# Mutating a minibinder against a Chloroflexota MarR family protein

The surface covered by the binder was mostly helical, a strip of aromatic and aliphatic side chains bordered by charged ones. It belonged to a MarR family protein from Chloroflexota. All structures and binding outcomes here were computed, not measured.

Target sequence: MIKLNNNRNDFCDLALLERVNADPDISQSDLAQDLSIAIGTVNRRLQQLVKNDFIQVERTHRRKLRYTLTPKGRTLYRTLTQAYIKQSFDVYRQVRQQVKDVLKAVTDAGITTVRLNGEGDVRDVCRLTCLEYHVKITNDPDAPEIVVDGLDIRIE

Starting binder: FERERFEDEEEFRFAALVQYRRFRRRFGLPNREEYVDIFVEFFALYFGEDSERADEFREELLEELEEL

Predicted starting complex, target first:
């Protein structure tokens, strides 16, 4: 079993660092909601980030907390961002290889247009690869469709 | 096929734009300059370019991100 989802502390920390950098006055309740994680997890990770001097906490109004990234916290943010991007390149290459295989079959069959549905990063990889293979993206319902199911790519 | 290589700089730049949108969706809007600096480090890793070409890539990527 690959630990693909064993990023909870590292990428949870990345998300926390990003959110508090964007809004130093954000509440822990709002952080938990934004990140779709338990508020206890937010509290525990923030306490650890403060303890290790990645985030500085001060009280402002009526015991309201304000979070500021320390220089050490900026270094952590950069390190975690690099790790995320590197891991994302591995996933990107896996998806891209499947898309390349599909588009090679499409072009070998003489097909020059496809439909592409969905949103997000997998769609963007598909678009990049279509440009490389000179295959146009169309809304024509009769064109074959690149179907995305998680990380699995096929043509219908 | 090497996992960490891209065919050319234009493909890498497009992939960087895709990753910027993915990062923004997952974590919120990053500082553009810090994000680009990280990608410049990957550019040097993948293409082995000297610092002048890396600086040019940096400016080109910053321009692209301003249009998003």
């Amino acid at each position: 079993m690959i630990k693909l989802n064993n990023n909870r502390n590292d990428f949870c920390d990345l998300a926390l660092l990003e959110r508090v950098n964007a809004d130093p006055d954000i509440s822990q309740s709002d952080l938990a909601q934004d990140l779709s994680i338990a508020i206890g997890t937010v509290n525990r990770r923030l306490q650890q980030l403060v303890k290790n001097d990645f985030i500085q906490v001060e009280r402002t109004h009526r015991r309201k907390l304000r979070y500021t990234l320390t220089p050490k916290g900026r270094t952590l943010y950069r390190t975690l961002t690099q790790a995320y991007i590197k891991q994302s390149f591995d996933v990107y290459r896996q998806v891209r290889q499947q898309v390349k295989d599909v588009l090679k079959a499409v072009t070998d069959a003489g097909i020059t247009t496809v439909r592409l549905n969905g949103e997000g990063d997998v769609r963007d990889v598909c678009r990049l690869t279509c440009l490389e293979y000179h295959v146009k993206i169309t809304n024509d319902p009769d064109a074959p469709e690149i179907v995305v199911d998680g990380l699995d790519i096929r043509i219908e | 096929f090497e996992r960490e290589r891209f065919e050319d700089e234009e493909e890498f730049r497009f992939a960087a734009l895709v990753q910027y949108r993915r990062f923004r969706r997952r974590f919120g809007l990053p500082n553009r300059e810090e994000y680009v600096d990280i990608f410049v480090e990957f550019f040097a890793l993948y293409f082995g370019e000297d610092s002048e070409r890396a600086d040019e890539f940096r400016e080109e990527l910053l321009e692209e991100l301003e249009e998003l």

Two helices of this 68-residue binder lay against the target. Each step mutated the current lead, the best design so far, and was compared with it.

## Step 1: p.Phe1Gln, p.Arg3Lys, p.Tyr35Phe

Binder Phe1 had no stable contact, Arg3 made a backbone hydrogen bond with target Arg93, and Tyr35 rested on target Ile85. With these mutations, predicted binding stayed put, as did the lead. Gln1 and Lys3 made no lasting contacts, while Phe35 still reached target Ile85, suggesting that the hydroxyl was dispensable.

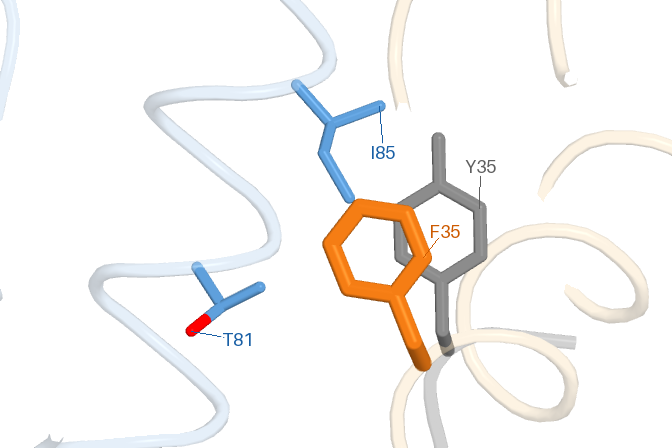
Binder p.Tyr35Phe near target Thr81 and Ile85, with the old side chain gray, the new one orange and target residues blue. The close-ups each come from a single predicted structure, whose polar contacts are dashed; some don't hold up in repeat predictions, and the text doesn't count them.

## Step 2: p.Arg3Leu, p.Val18Ile, p.Arg25Lys

In the binder's first helix, Arg3 bonded to target Arg93, Val18 grazed target Asp121, and Arg25 paired with that aspartate. The modelled effect was neutral, leaving the lead unchanged. Leu3 and Lys25 lost their partners, but Ile18 packed against target Tyr92 and Asp121, perhaps compensating.

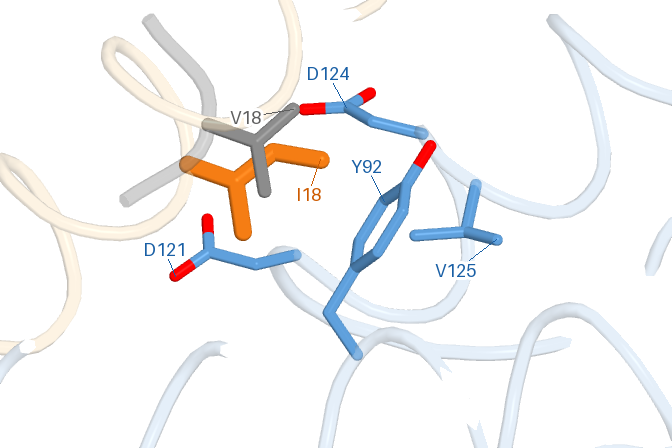
Binder p.Val18Ile with target Tyr92, Asp121, Asp124 and Val125.

## Step 3: p.Phe14Asp

Binder Phe14, in the first helix, leaned on target Leu128. Here the mutation kept predicted binding steady and was not adopted. Asp14 only brushed target Tyr92 and Leu128, so the ring apparently contributed little.

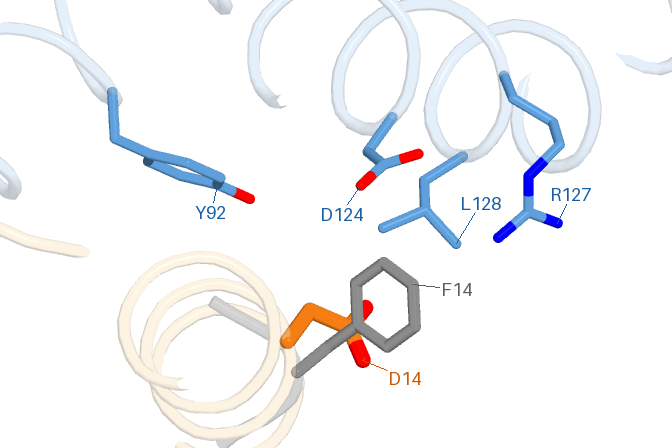
Binder p.Phe14Asp with target Tyr92, Asp124, Arg127 and Leu128.

## Step 4: p.Phe1Tyr, p.Phe6Leu, p.Phe27Leu

Binder Phe1 was unengaged, Phe6 touched target Phe89 and Tyr92, and Phe27 nestled among target Phe11, Leu14, Ala15 and Tyr84. Predicted binding suffered, and the mutations were dropped. The complex could not be modelled reliably, so blaming either lost ring remained a guess.

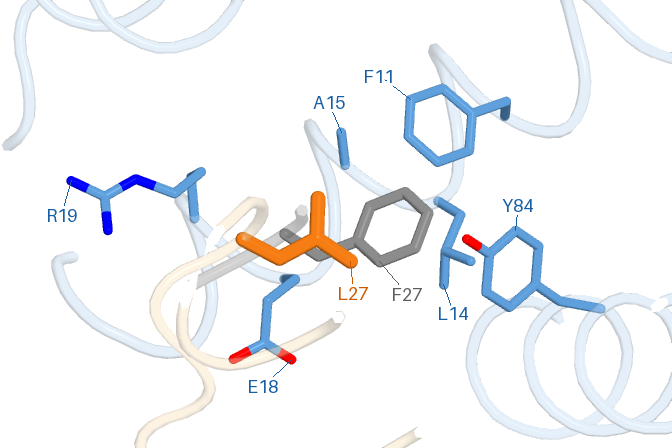
Binder p.Phe27Leu with target Phe11, Leu14, Ala15 and Tyr84.

## Step 5: p.Gln19Ile

Binder Gln19, in the first helix, skimmed target Ser88, Phe89 and Tyr92. For this mutation, predicted binding was far higher, and the design became the current lead. Ile19 packed against target Ser88 and Phe89. A branched hydrocarbon probably suited this largely nonpolar patch better than an amide, which is costly to strip of water.

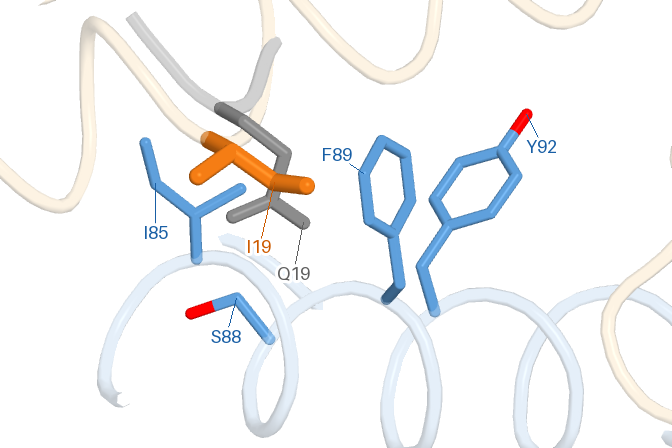
Binder p.Gln19Ile with target Ile85, Ser88, Phe89 and Tyr92.

## Step 6: p.Glu4Asp, p.Arg22Glu, p.Glu34Ser

Binder Glu4, Arg22 and Glu34 formed salt bridges with target Lys86, Asp121 and Arg74, respectively. Modelling suggested that the mutated binder lost much affinity, and it was discarded. All three bridges vanished, and Glu22 put negative charge beside target Asp121, a plausible source of repulsion.

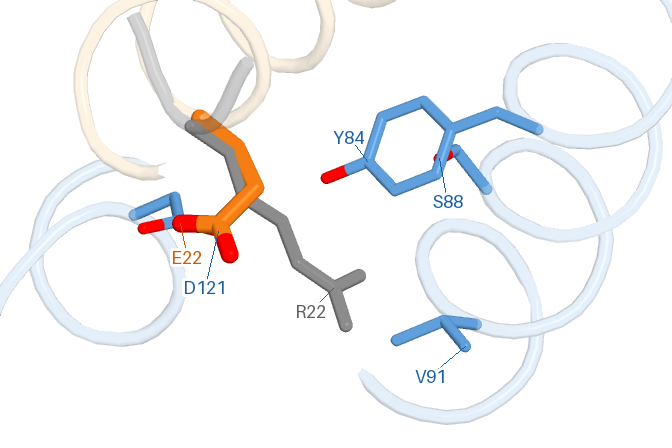
Binder p.Arg22Glu with target Tyr84, Ser88 and Asp121.

## Step 7: p.Ala15Val, p.Gly28Lys, p.Pro30His

Binder Ala15 sat against target Phe89 and Tyr92. In the binder's loop, Gly28 grazed target Arg19, and Pro30 target Glu18 and Tyr77. Predicted binding went down sharply, so the lead stood. Val15 kept its partners, Lys28 reached target Arg19 and Asp34, and His30 met target Ala22. These contacts did not explain the loss, though valine may have crowded the helix, or the loop may have been strained.

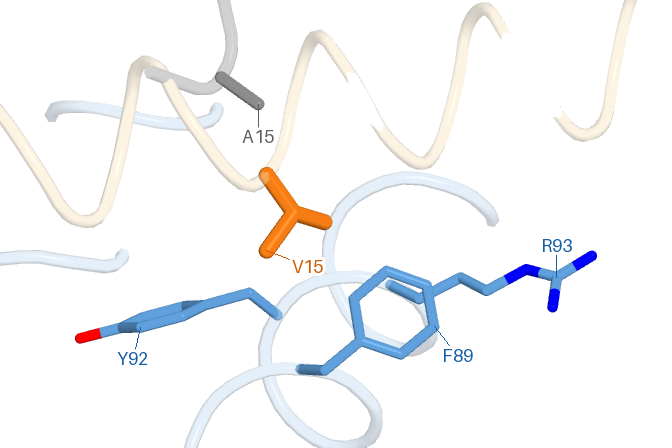
Binder p.Ala15Val with target Phe89, Tyr92 and Arg93.

## Step 8: p.Val18Tyr, p.Arg21Tyr, p.Phe27Tyr

Binder Val18 lightly touched target Asp121, Arg21 paired with target Asp124, and Phe27 occupied its nonpolar niche. The computed effect was strongly unfavorable, and nothing was kept. Tyr18 gained contacts, including target Tyr92 and Val125, but Tyr21 had no steady partner and Tyr27 lost target Leu14 and Tyr84. The niche may have accommodated a hydroxyl poorly.

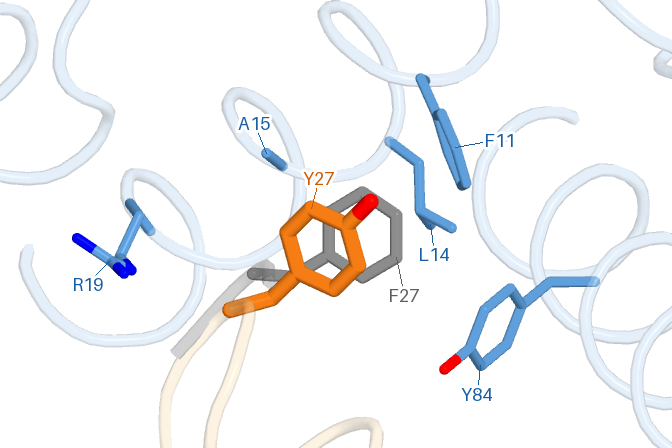
Binder p.Phe27Tyr with target Phe11, Leu14, Ala15 and Tyr84.

## Step 9: p.Val18Tyr, p.Arg21His, p.Ile38Thr

Binder Val18 and Arg21 faced target Asp121 and Asp124, while second-helix Ile38 covered target Arg78, Thr81, Gln82 and Ile85. Here the mutations lowered predicted binding and were set aside. Tyr18 again packed broadly, His21 disengaged, and Thr38 retained only target Gln82 and Ile85. Losses at the latter two positions possibly outweighed the tyrosine's contacts, or its bulk was itself a burden.

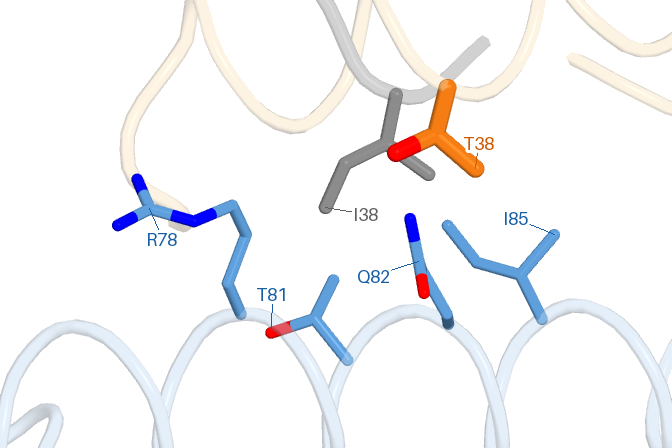
Binder p.Ile38Thr with target Arg78, Thr81, Gln82 and Ile85.

## Step 10: p.Glu4Asp

Binder Glu4 paired with target Lys86, close to the like-charged target Asp90. Predicted binding was essentially unaffected, and the lead remained. Asp4 paired with target Arg93 instead, trading one bridge for another. Step 6's loss therefore probably involved its other mutations.

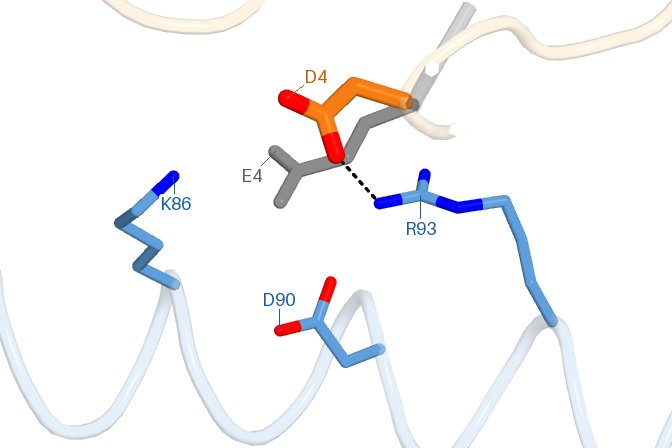
Binder p.Glu4Asp with target Lys86, Asp90 and Arg93.

## Step 11: p.Phe14Asn, p.Arg21Met, p.Arg22Ser

Binder Phe14 touched target Tyr92 and Leu128, while Arg21 and Arg22 bridged to target Asp124 and Asp121. For this trio, predicted binding was higher, giving a new lead. Asn14 kept target Leu128 and hydrogen-bonded to target Glu132. Met21 packed on target Asp124, and Ser22 hydrogen-bonded to target Tyr84 and Asp121. Neutral side chains that stayed engaged could apparently replace salt bridges, although no single mutation could be credited.

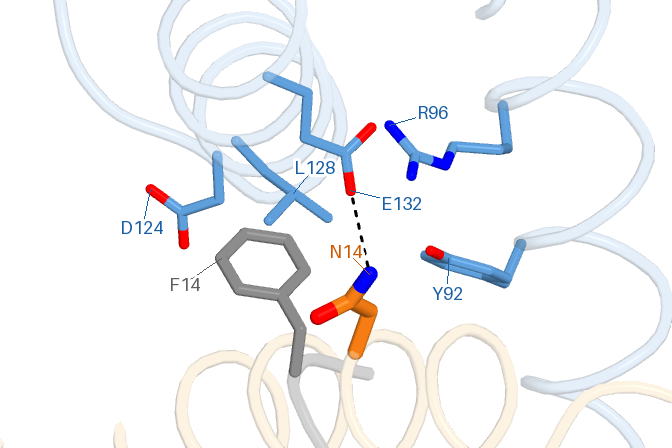
Binder p.Phe14Asn with target Tyr92, Leu128 and Glu132.

## Step 12: p.Phe6Leu, p.Ile19His, p.Glu41Gly

Binder Phe6 touched target Phe89 and Arg93, Ile19 lay on target Ile85, Ser88 and Phe89, and Glu41 bonded to target Arg78 and Gln82. Modelling suggested a large loss of affinity, and the variant was rejected. No trustworthy binding arrangement emerged. Given step 5, polar His19 was a suspect, but glycine can weaken a helix, and p.Phe6Leu had also featured in step 4.

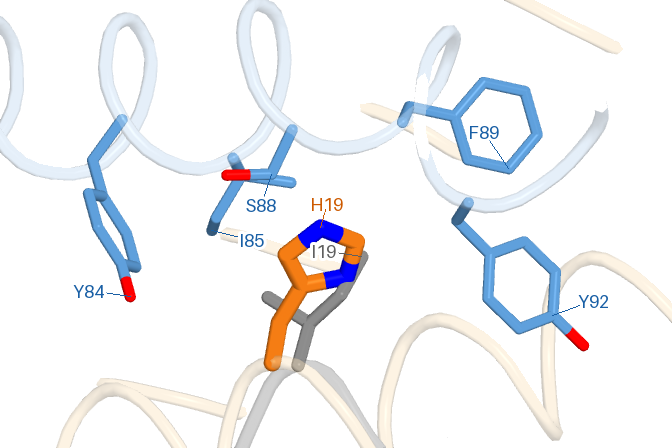
Binder p.Ile19His with target Ile85, Ser88 and Phe89.

## Step 13: p.Arg5Glu, p.Phe23Arg, p.Pro30Val

Binder Arg5 grazed target Arg93, Phe23 packed against target Leu14, Glu18, Thr81 and Tyr84, and Pro30 brushed target Glu18 and Tyr77. Predicted binding went down steeply, leaving the lead in place. Glu5 remained marginal and Val30 lost contact. Arg23 bridged to target Glu18 but left target Thr81, and partly burying its charge may have cost more than the bridge repaid.

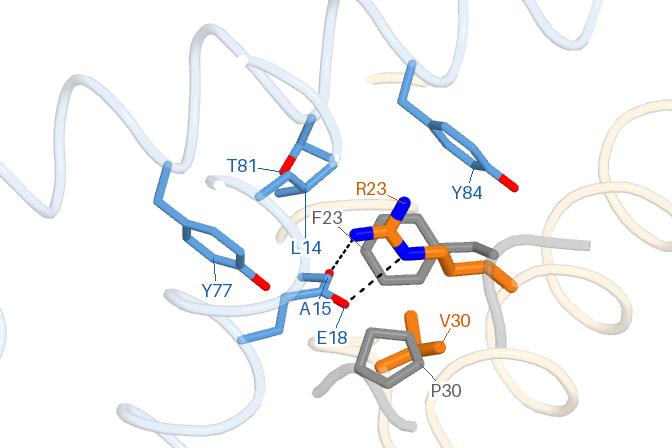
Binder p.Phe23Arg and p.Pro30Val with target Leu14, Glu18, Tyr77, Thr81 and Tyr84.

## Step 14: p.Ala15Gly, p.Phe23Met, p.Phe43Leu

Binder Ala15 touched target Phe89 and Tyr92, Phe23 lay against target Thr81, Tyr84 and their neighbors, and Phe43 lacked a stable partner. The computed effect was favorable, and this became the current lead. Gly15's backbone hydrogen-bonded to target Tyr92, Met23 kept target Thr81 and Tyr84, and Leu43 stayed unengaged. Binder Glu11 gained a salt bridge to target Arg93, while Phe6 lost its packing. Smaller side chains perhaps let the helix settle closer, though their contributions were not separated.

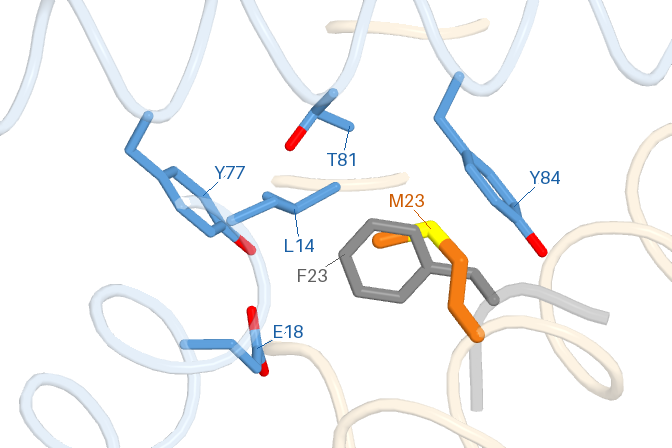
Binder p.Phe23Met with target Leu14, Glu18, Thr81 and Tyr84.

## Step 15: p.Glu11Gln

Binder Glu11 lay against target Tyr92 and bridged to target Arg93 and Arg96. Here the mutation held predicted binding steady and was not carried forward. Gln11 preserved the packing and hydrogen-bonded to target Arg93, so the charge seemed optional.

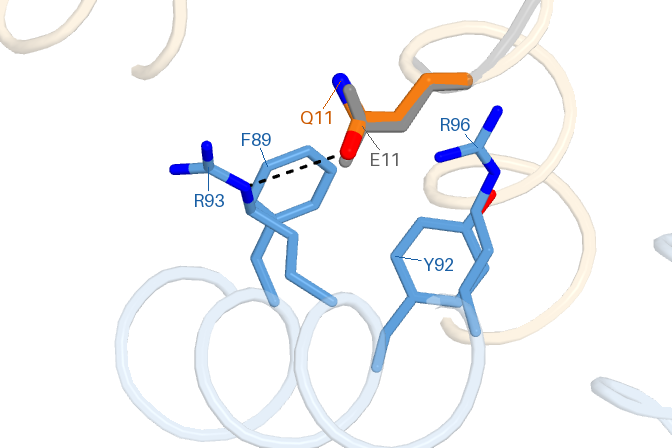
Binder p.Glu11Gln with target Tyr92, Arg93 and Arg96.

## Step 16: p.Pro30Val

Binder Pro30 skimmed target Glu18 and Tyr77 from the loop. Predicted binding was about unchanged, and the lead stood. Val30 grazed target Glu18, to which binder Asn31 gained a backbone hydrogen bond. Though tested in a later lead, this pointed away from valine as the cause of step 13's loss.

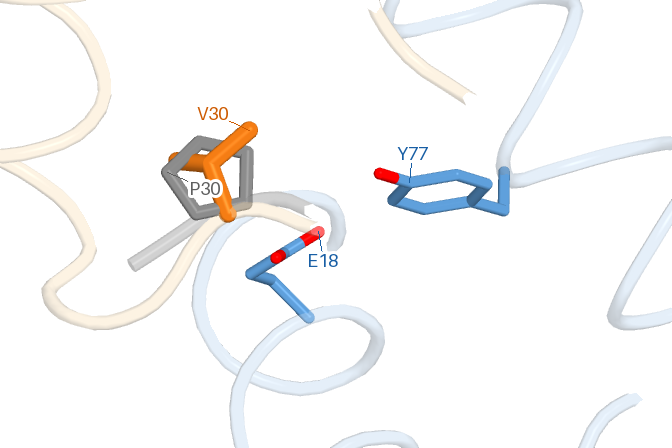
Binder p.Pro30Val with target Glu18 and Tyr77.

## The resulting design

The best design came from step 14, carrying its mutations and those of steps 5 and 11. Its interface was modelled with confidence, and its predicted binding far exceeded the starting binder's.

Final binder: FERERFEDEEEFRNGALVIYMSMRRRFGLPNREEYVDIFVEFLALYFGEDSERADEFREELLEELEEL

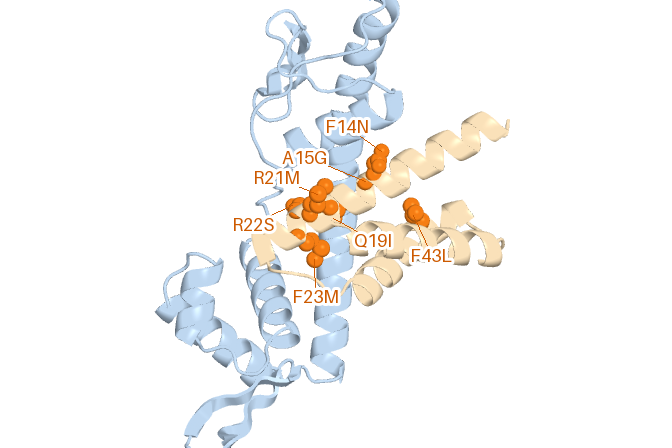
The final complex, with the target pale blue, the binder pale orange and side chains differing from the start as orange spheres.

## What this target wanted from a binder

The predictions favored nonpolar cover over target Tyr84, Ile85 and Phe89. Binder Ile19 was the only individually demonstrated gain. Phe12, Tyr35, Ile38, Phe39 and Phe42 of the binder shared that surface, and its Phe27 reached target Leu14 and Ala15.

Evidence from combined mutations favored a tiny residue at binder position 15, an uncharged hydrophobic one at 23, and neutral contact-making residues at 14, 21 and 22, facing the target's acidic edge. Binder positions 4, 11 and 30 tolerated the single substitutions tried.

The predictions argued, more tentatively, against negative charge at binder position 22, polar residues at 19 or 38, arginine at 23, added bulk at 15, tyrosine at 18, and replacing Phe27. Extra contacts alone did not ensure better predicted binding.